# Substitutions in a minibinder against a Pasteurellaceae RelE toxin-like protein

The starting design is an 88-residue minibinder that lays its first two helices against a largely helical face of the target, a Pasteurellaceae protein annotated as an addiction module antitoxin/putative RelE toxin-like protein. Nothing here is measured in a laboratory: the structures are predicted, and each effect is judged from the modelled interface.

Target sequence: MLQLSPTNAYKRDFKKIASELMASAEYIEVMYCLMHQLPLAEKYKDHPLQGELQGFRDCHIKPDLVLIYAVENNLLRLVRLGSHSELFG

Starting design: SNLSPFLSPEILAKQMKDYTPVAKRILIEEGLAPDEERIRIILRKMYQILYQHYRLIIRNNEDEGEDEDEDDEEEEEEEEEELEKKNN

Here is the predicted structure of the unmutated complex.
Amino acid sequence: MLQLSPTNAYKRDFKKIASELMASAEYIEVMYCLMHQLPLAEKYKDHPLQGELQGFRDCHIKPDLVLIYAVENNLLRLVRLGSHSELFG
Amino acid sequence: SNLSPFLSPEILAKQMKDYTPVAKRILIEEGLAPDEERIRIILRKMYQILYQHYRLIIRNNEDEGEDEDEDDEEEEEEEEEELEKKNN
Repeated sequence: MLQLSPTNAYKRDFKKIASELMASAEYIEVMYCLMHQLPLAEKYKDHPLQGELQGFRDCHIKPDLVLIYAVENNLLRLVRLGSHSELFG
Repeated sequence: SNLSPFLSPEILAKQMKDYTPVAKRILIEEGLAPDEERIRIILRKMYQILYQHYRLIIRNNEDEGEDEDEDDEEEEEEEEEELEKKNN
């Protein structure tokens, strides 16, 4: 199982909605699969990012709740968490 | 924030009810029969993931204010992952 590596930005993003996320079946499903390196279901629209964010991935925990993450060195790097407009504006 | 996912039996019971279908789906996608023992193992791992979130993101930041020394910035590192000193 990969180890969690949240950025400071992710920690701030997470705290805004922490109780909702920790109760969310979608959040735990995404985290479980990513940490165990299992495929995500298609509804999460997991895909690589391009351009300035090349090397990172985007998945949709909910229709308007985006997770930006990367996997490297046995770490699951959690980069940002928020609505599409908050992250990409 | 003062959020603790492990303080309320009501929250834990709701999580158990909501997570079980997810555990079953994960097992089926892996080609495994979703028997009770396998489900229980996945549920335990799910709670370990949530506990890591609580420790790394919520609890760790709640204890930050006391050691904020603006004149000397090294004390915080010393307390963290105290890689053994020959102290003792």

Binder helix 1 runs past target M22, A25 and E29, while helix 2 stretches from target Y32 across I28 to F14 and P6. Each mutant is made from and compared with the template, the best design so far, and its substitutions are dropped unless it becomes the new template. All substitutions are in the binder.

## I49L and L50M

In binder helix 2, I49 rests on target I28, M31, Y32 and M35, and L50 on target M22 and I28. Relative to the template, I49L with L50M weakens the predicted association. L49 keeps the same partners and M50 adds target Y27, while binder Y19 loses target A25. Leucine branches differently from isoleucine and may fit less snugly, though the contacts show no clear cause.

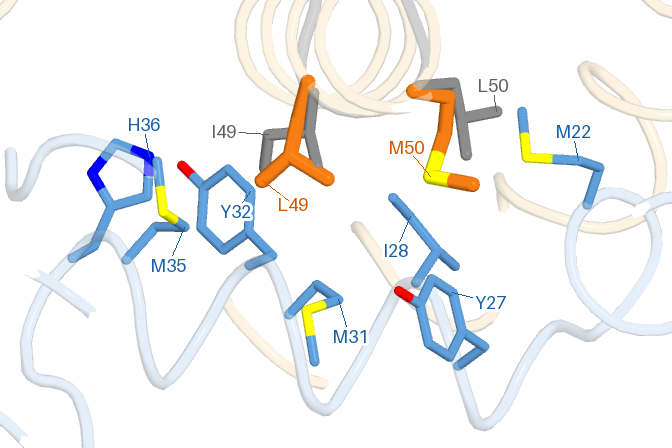
I49L and L50M near target M22, Y27, I28, M31, Y32 and M35, with old side chains gray, new ones orange and target residues blue. Dashes in these pictures mark polar contacts in a single prediction; the description keeps to bonds found in a majority of the models.

## I57L and I58T

At the end of helix 2, I57 lies among target P6, Y10, K11, F14 and K15, and I58 meets target F14. The change to L57 and T58 decreases predicted affinity. L57 no longer reaches target K15, and T58 stays against F14 with a smaller, more polar side chain. Either could loosen this hydrophobic patch.

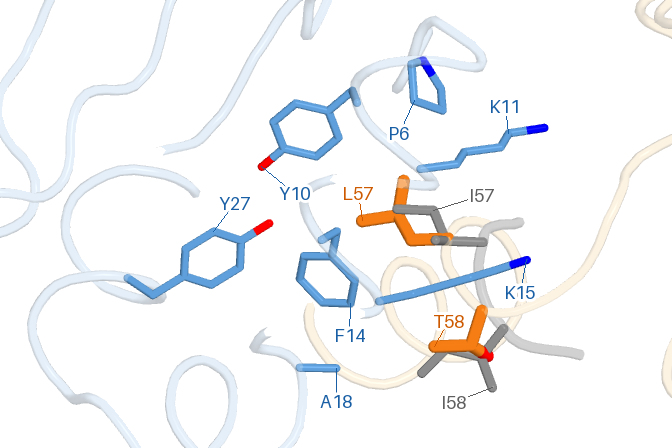
I57L and I58T beside target P6, Y10, K11, F14 and K15.

## Y19L and I42F

Y19, in helix 1, hydrogen-bonds to the backbone of target M22 and leans on A25 and I28; I42, in helix 2, touches target Y32. With Y19L and I42F, predicted binding goes down sharply. Leucine keeps the nonpolar contacts but cannot make the hydrogen bond. F42 still meets target Y32, but the binder shifts and its K45 leaves that ring. The missing hydroxyl, the added bulk or both may be responsible.

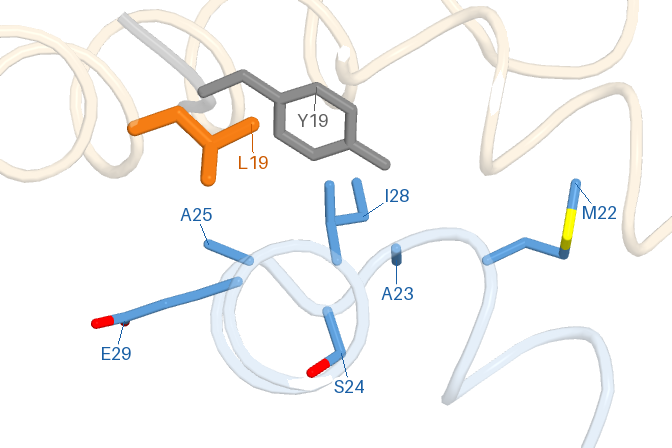
Y19L near target M22, A25 and I28.

## L50M and N61E

L50 sits against target M22 and I28, and N61, in the loop after helix 2, against target K15. With L50M and N61E, modelled binding gets better, and this mutant becomes the template. M50 extends to target Y27, E61 makes no steady contact, and binder N60 gains a hydrogen bond to target K11.

Flexible methionine may fill its site more fully, and glutamate may suit the nearby target lysines, but neither is isolated. L50M also appeared in the weaker mutant with I49L, which casts suspicion on that leucine.

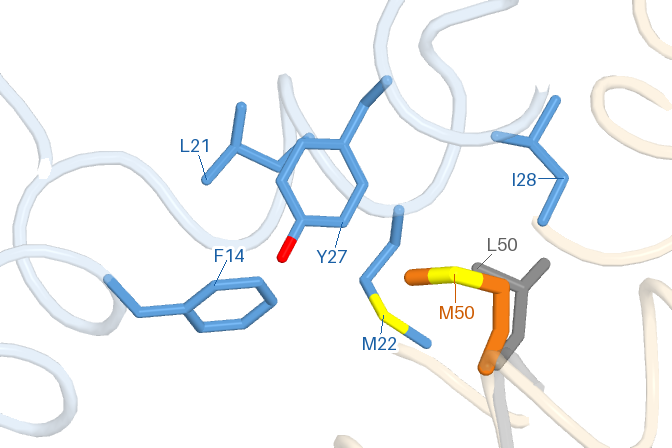
L50M among target F14, L21, M22, Y27 and I28.

## F6W and M50G

F6, in the binder's N-terminal loop, covers target A18, S19 and M22, while M50 contacts target M22, Y27 and I28. The verdict on F6W with M50G is reduced predicted binding. W6 only grazes target M22 and I28, and G50 has no lasting contact. Glycine probably leaves a cavity and destabilizes the helix, though the tryptophan may share the blame.

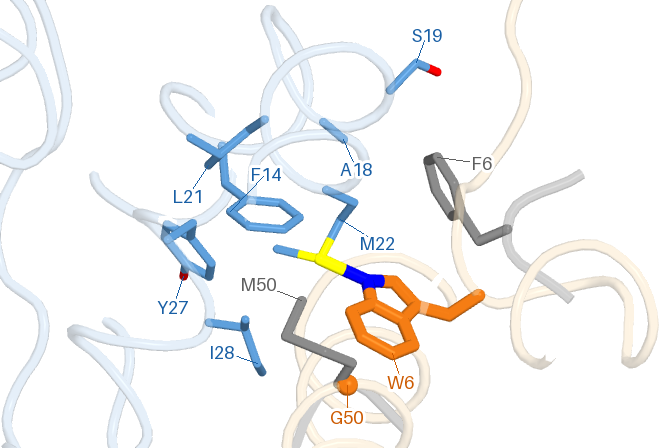
F6W and M50G near target A18, S19, M22, Y27 and I28.

## I49V and E73W

I49 now touches target M1 as well as I28, M31, Y32 and M35; E73, in helix 3, has no steady partner. Relative to the template, I49V with E73W greatly weakens the predicted association. V49 loses target M1, and binder H53, L56 and I57 lose target F14, P6 and K15, respectively. Since W73 stays off the interface, the likelier cause is that valine underfills the site and unsettles helix 2.

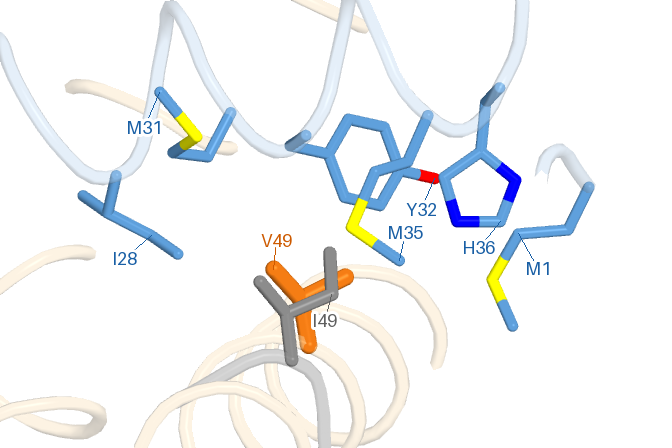
I49V among target M1, I28, M31, Y32 and M35.

## Q52E and E80M

Q52, in helix 2, brushes target M1, L4 and M35, and E80, in helix 3, has no steady contact. Changing them to E52 and M80 leaves predicted affinity essentially unaltered. E52 grazes only target L4 and M80 engages nothing, as might be expected of positions at or beyond the rim.

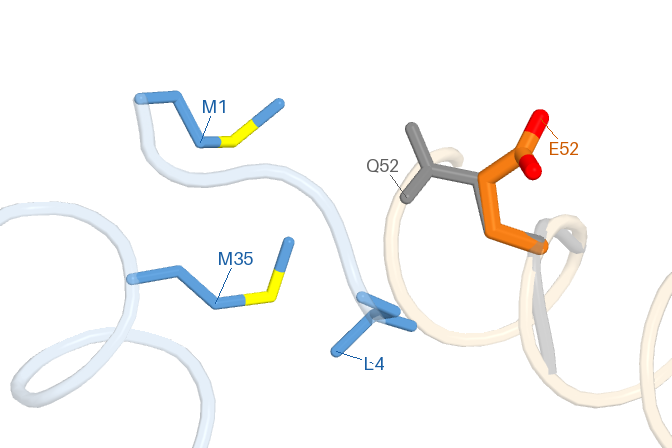
Q52E near target M1, L4 and M35.

## D18A and Q52K

D18, in helix 1, lightly touches target A23 and A25, and Q52 is similarly loose against target M1, L4 and M35. With D18A and Q52K, predicted binding goes up, and this mutant becomes the template. Binder A18 settles on target A25, and binder Q15 and Y19 both gain target A23. K52 merely skims target M1 and L4. Replacing a carboxylate with a small, helix-favoring residue plausibly lets helix 1 sit closer, although the lysine may contribute.

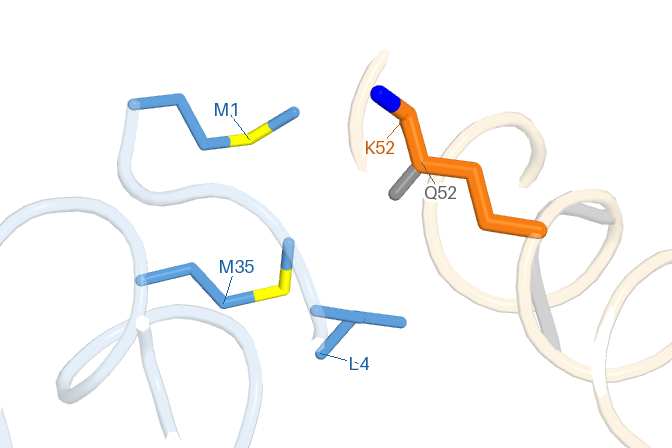
Q52K near target M1, L4 and M35.

## E29K and K45E

Binder E29, in helix 1, has no steady partner, and K45, in helix 2, lies along target Y32. With E29K and K45E, modelled binding stays about where it was. K29 grazes target A41, and E45 hydrogen-bonds to target Y32 and H36, while binder I49 loses target M31. The new bonds may only repay the cost of displacing water from these polar groups.

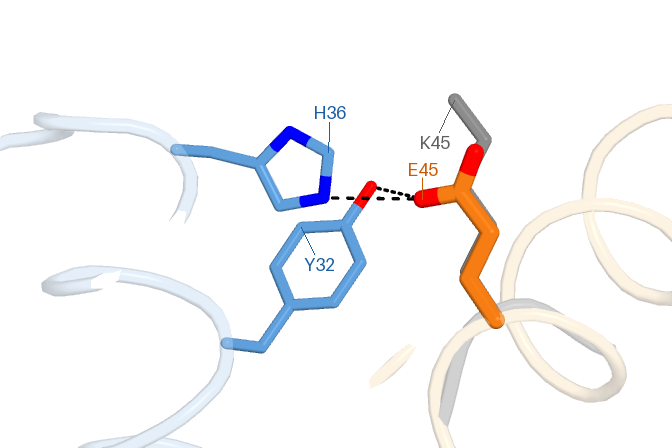
K45E beside target Y32 and H36.

## I42V and I58V

I42 and I58, far apart along helix 2, rest on target Y32 and F14, respectively. The verdict on shortening both to valine is greatly reduced predicted binding. V42 keeps target Y32, but V58 leaves F14 and only brushes K15. Binder I57 loses target K15, and the bond from binder N60 to target K11 disappears. These losses cluster around position 58, suggesting that valine is too short there, though V42 may also matter.

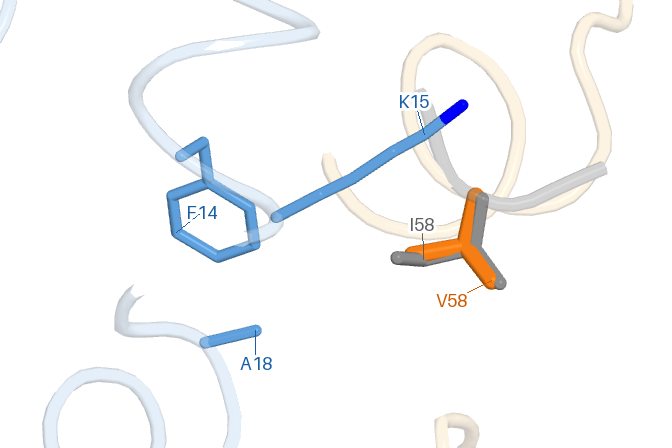
I58V near target F14, K15 and A18.

## F6Y and E30K

In this template F6 touches target M22, and E30, in helix 1, just reaches target L38. Relative to the template, F6Y with E30K does not appreciably alter the predicted association. Y6 keeps target M22 and adds A18, while K30 remains marginal. The aromatic ring is preserved, and the charge reversal probably lies too far out to count.

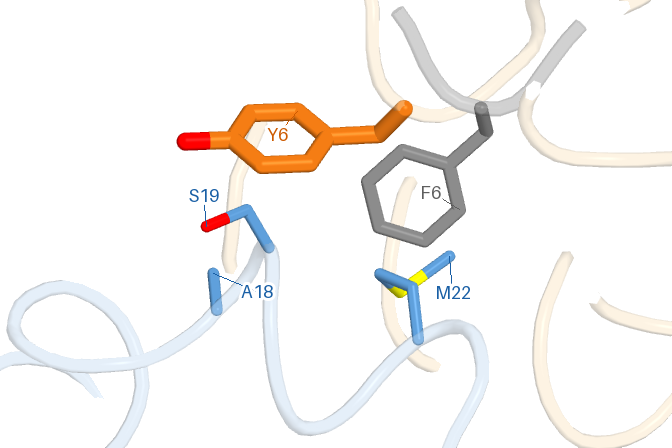
F6Y near target A18, S19 and M22.

## E10S and K85L

Neither E10, in helix 1, nor K85, in helix 3, has a steady target contact. The change to S10 and L85 leaves predicted affinity about the same. The new residues are also out of contact, which likely explains the indifference.

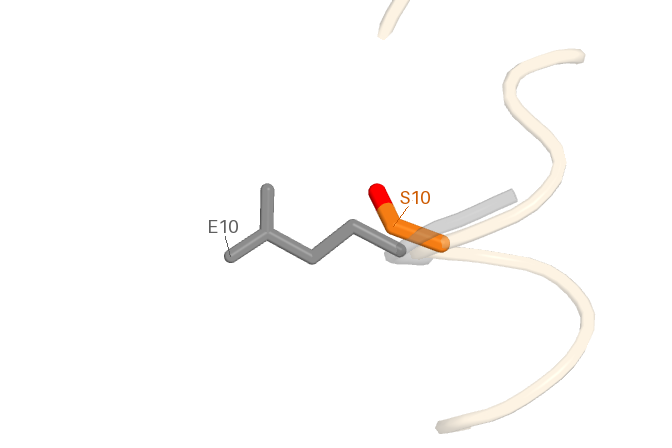
E10S, with no target residue close enough to be drawn.

## F6Y and E29K

These substitutions return in a new pairing, replacing F6, which touches target M22, and binder E29, which has no steady partner. Together they send predicted binding down. The binder shifts: Y6 trades target M22 for S19, K29 hydrogen-bonds to the backbone of target P39, and binder N60 loses its bond to target K11. Each was tolerated in another pairing, so the cost may arise from their combination.

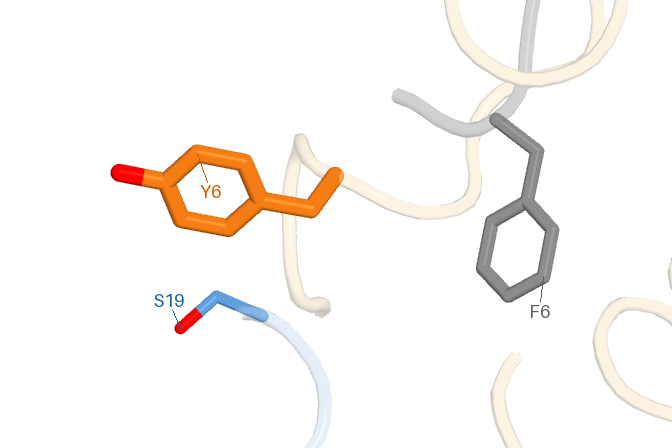
F6Y beside target S19, with the old binder laid onto the new pose.

## R25H and I58M

R25, in helix 1, forms a salt bridge with target E29, close to the like charge of target K43; I58 rests on target F14. With R25H and I58M, modelled binding gets worse. H25 scarcely reaches target E29, and M58 contacts K15 instead of F14. Binder H53 gains target Y10 but loses its packing against L4 and Y27. Both the broken salt bridge and the disturbed helix 2 contacts are plausible causes.

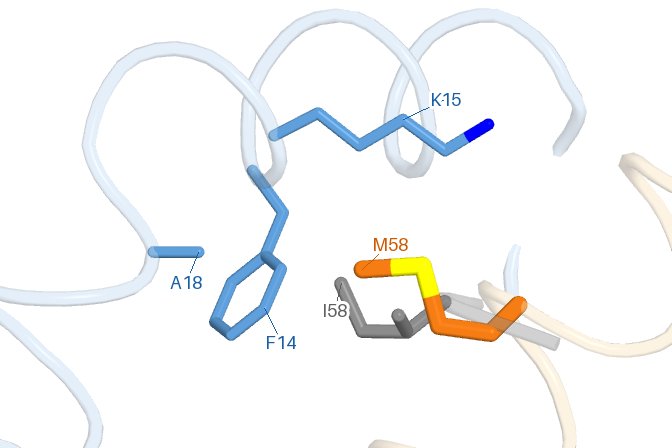
I58M near target F14, K15 and A18.

## N60F and E70R

N60, in the loop after helix 2, hydrogen-bonds to target K11, and E70, in helix 3, has no steady contact. The verdict on N60F with E70R is essentially unchanged predicted binding. Neither new residue engages the target, although binder I11 gains target M22. The lost bond appears dispensable, perhaps because water readily satisfies an exposed lysine.

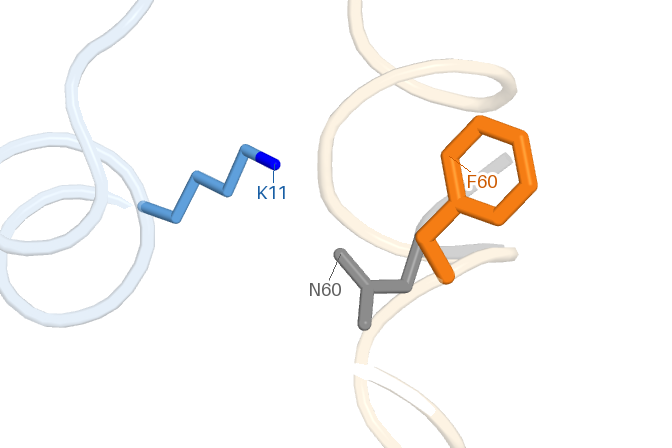
N60F near target K11.

## I26K and N60S

I26, in helix 1, lies against target Y32, and N60 bonds to target K11. Relative to the template, I26K with N60S leaves the predicted association much as it is. K26 runs along target Y32 and C33 and forms a salt bridge with target E29, while S60 only skims K11. Lysine's long stem seems able to stand in for isoleucine, but the extra ion pair brings no net gain.

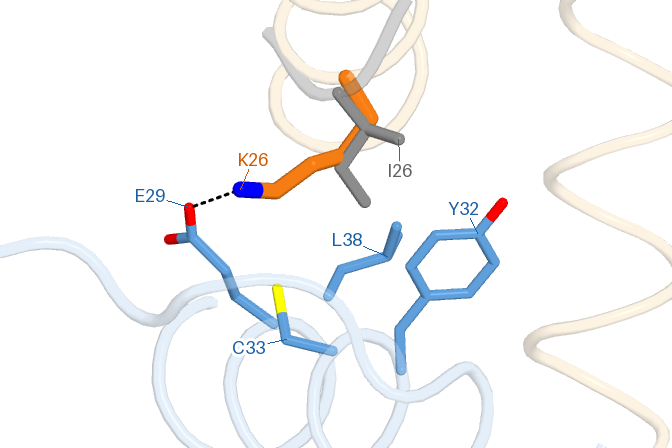
I26K among target E29, Y32, C33 and L38.

## E30F and E70Y

E30 makes only a glancing contact with target L38, and E70 has no steady partner. Introducing F30 and Y70 does not noticeably alter predicted affinity. F30 now rests on target L38, while Y70 makes no lasting contact. A nonpolar contact this peripheral may bury too little surface to matter.

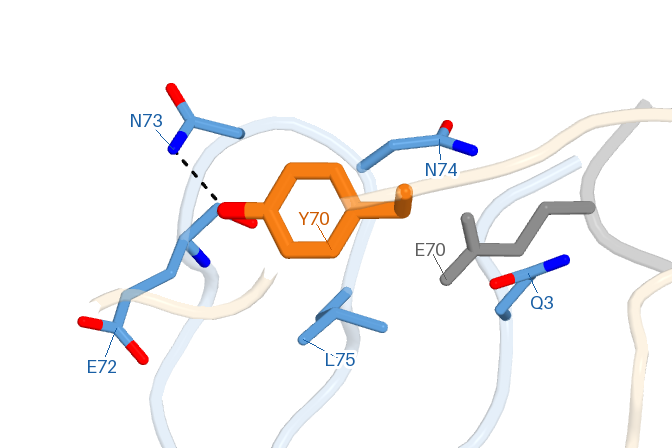
E70Y near target Q3, E72, N73, N74 and L75, with the old binder laid onto the new pose.

## V22K and L56Q

V22, in helix 1, sits against target A25, I28 and E29, and L56, in helix 2, against target L4 and P6. With V22K and L56Q, predicted binding goes down. K22 forms a salt bridge with target E29 but loses I28 and approaches the positive K43. Q56 exchanges its nonpolar contacts for a hydrogen bond to the backbone of target L4. The polar gains apparently fail to replace the lost hydrophobic packing.

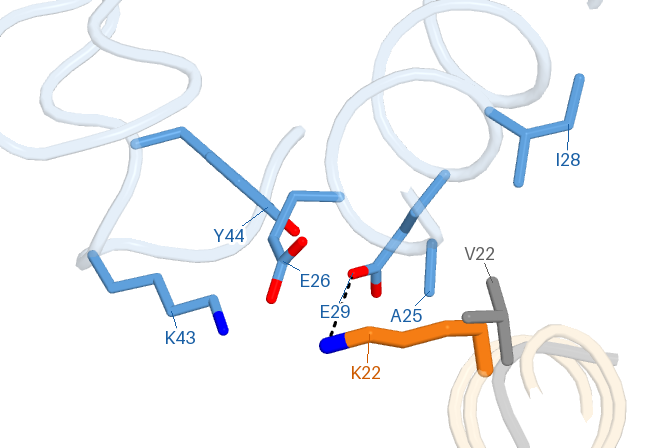
V22K near target A25, I28, E29 and K43.

## Q15K and A18P

In helix 1, Q15 hydrogen-bonds to the backbone of target M22 and touches A23, while binder A18 rests on target A25. With Q15K and A18P, modelled binding gets much worse. Neither new residue holds a contact, the pose shifts, and binder Y19 moves its hydrogen bond from target M22 to A23 and loses I28. Proline probably distorts the helix, and losing the glutamine's bond may compound the damage.

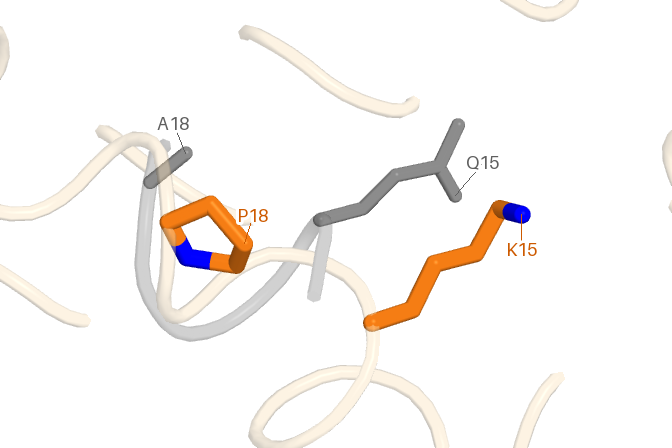
Q15K and A18P, with the old binder laid onto the new pose and no target residue close enough to be drawn.

## The final design

The best design overall carries L50M and N61E together with D18A and Q52K. Its interface is modelled with confidence, and it is predicted to bind far better than the starting design.

Final design: SNLSPFLSPEILAKQMKAYTPVAKRILIEEGLAPDEERIRIILRKMYQIMYKHYRLIIRNEEDEGEDEDEDDEEEEEEEEEELEKKNN

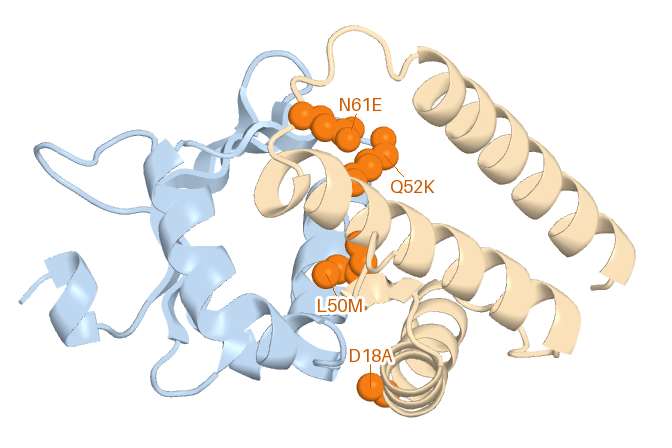
The final complex, with the target pale blue, the binder pale orange and the side chains that differ from the start as orange spheres.

## What the target wants from a binder

The predictions favor close hydrophobic packing along binder helix 2, with the caveat that every substitution was tested in a pair. The preferred residues are isoleucine at 49 against target I28, M31, Y32 and M35; methionine at 50 against target M22, Y27 and I28; leucine at 56 against target L4 and P6; and isoleucines at 57 and 58 around target F14. Binder I42 meets target Y32, and H53, never varied, hydrogen-bonds to target Y27.

On helix 1, the predictions favor Q15 and Y19 bonding to the backbone of target M22, a small residue at 18 against target A25, valine at 22, and R25 paired with target E29. Binder positions 26, 30, 45, 52 and 60, and several sites in helix 3, accept changes without predicted loss, though added contacts at the rim bring little.

The changes to avoid are shrinking or reshaping the central isoleucines, making positions 22 and 56 polar, removing the side chains that bond to the target M22 backbone, and placing glycine or proline in the contacting helices.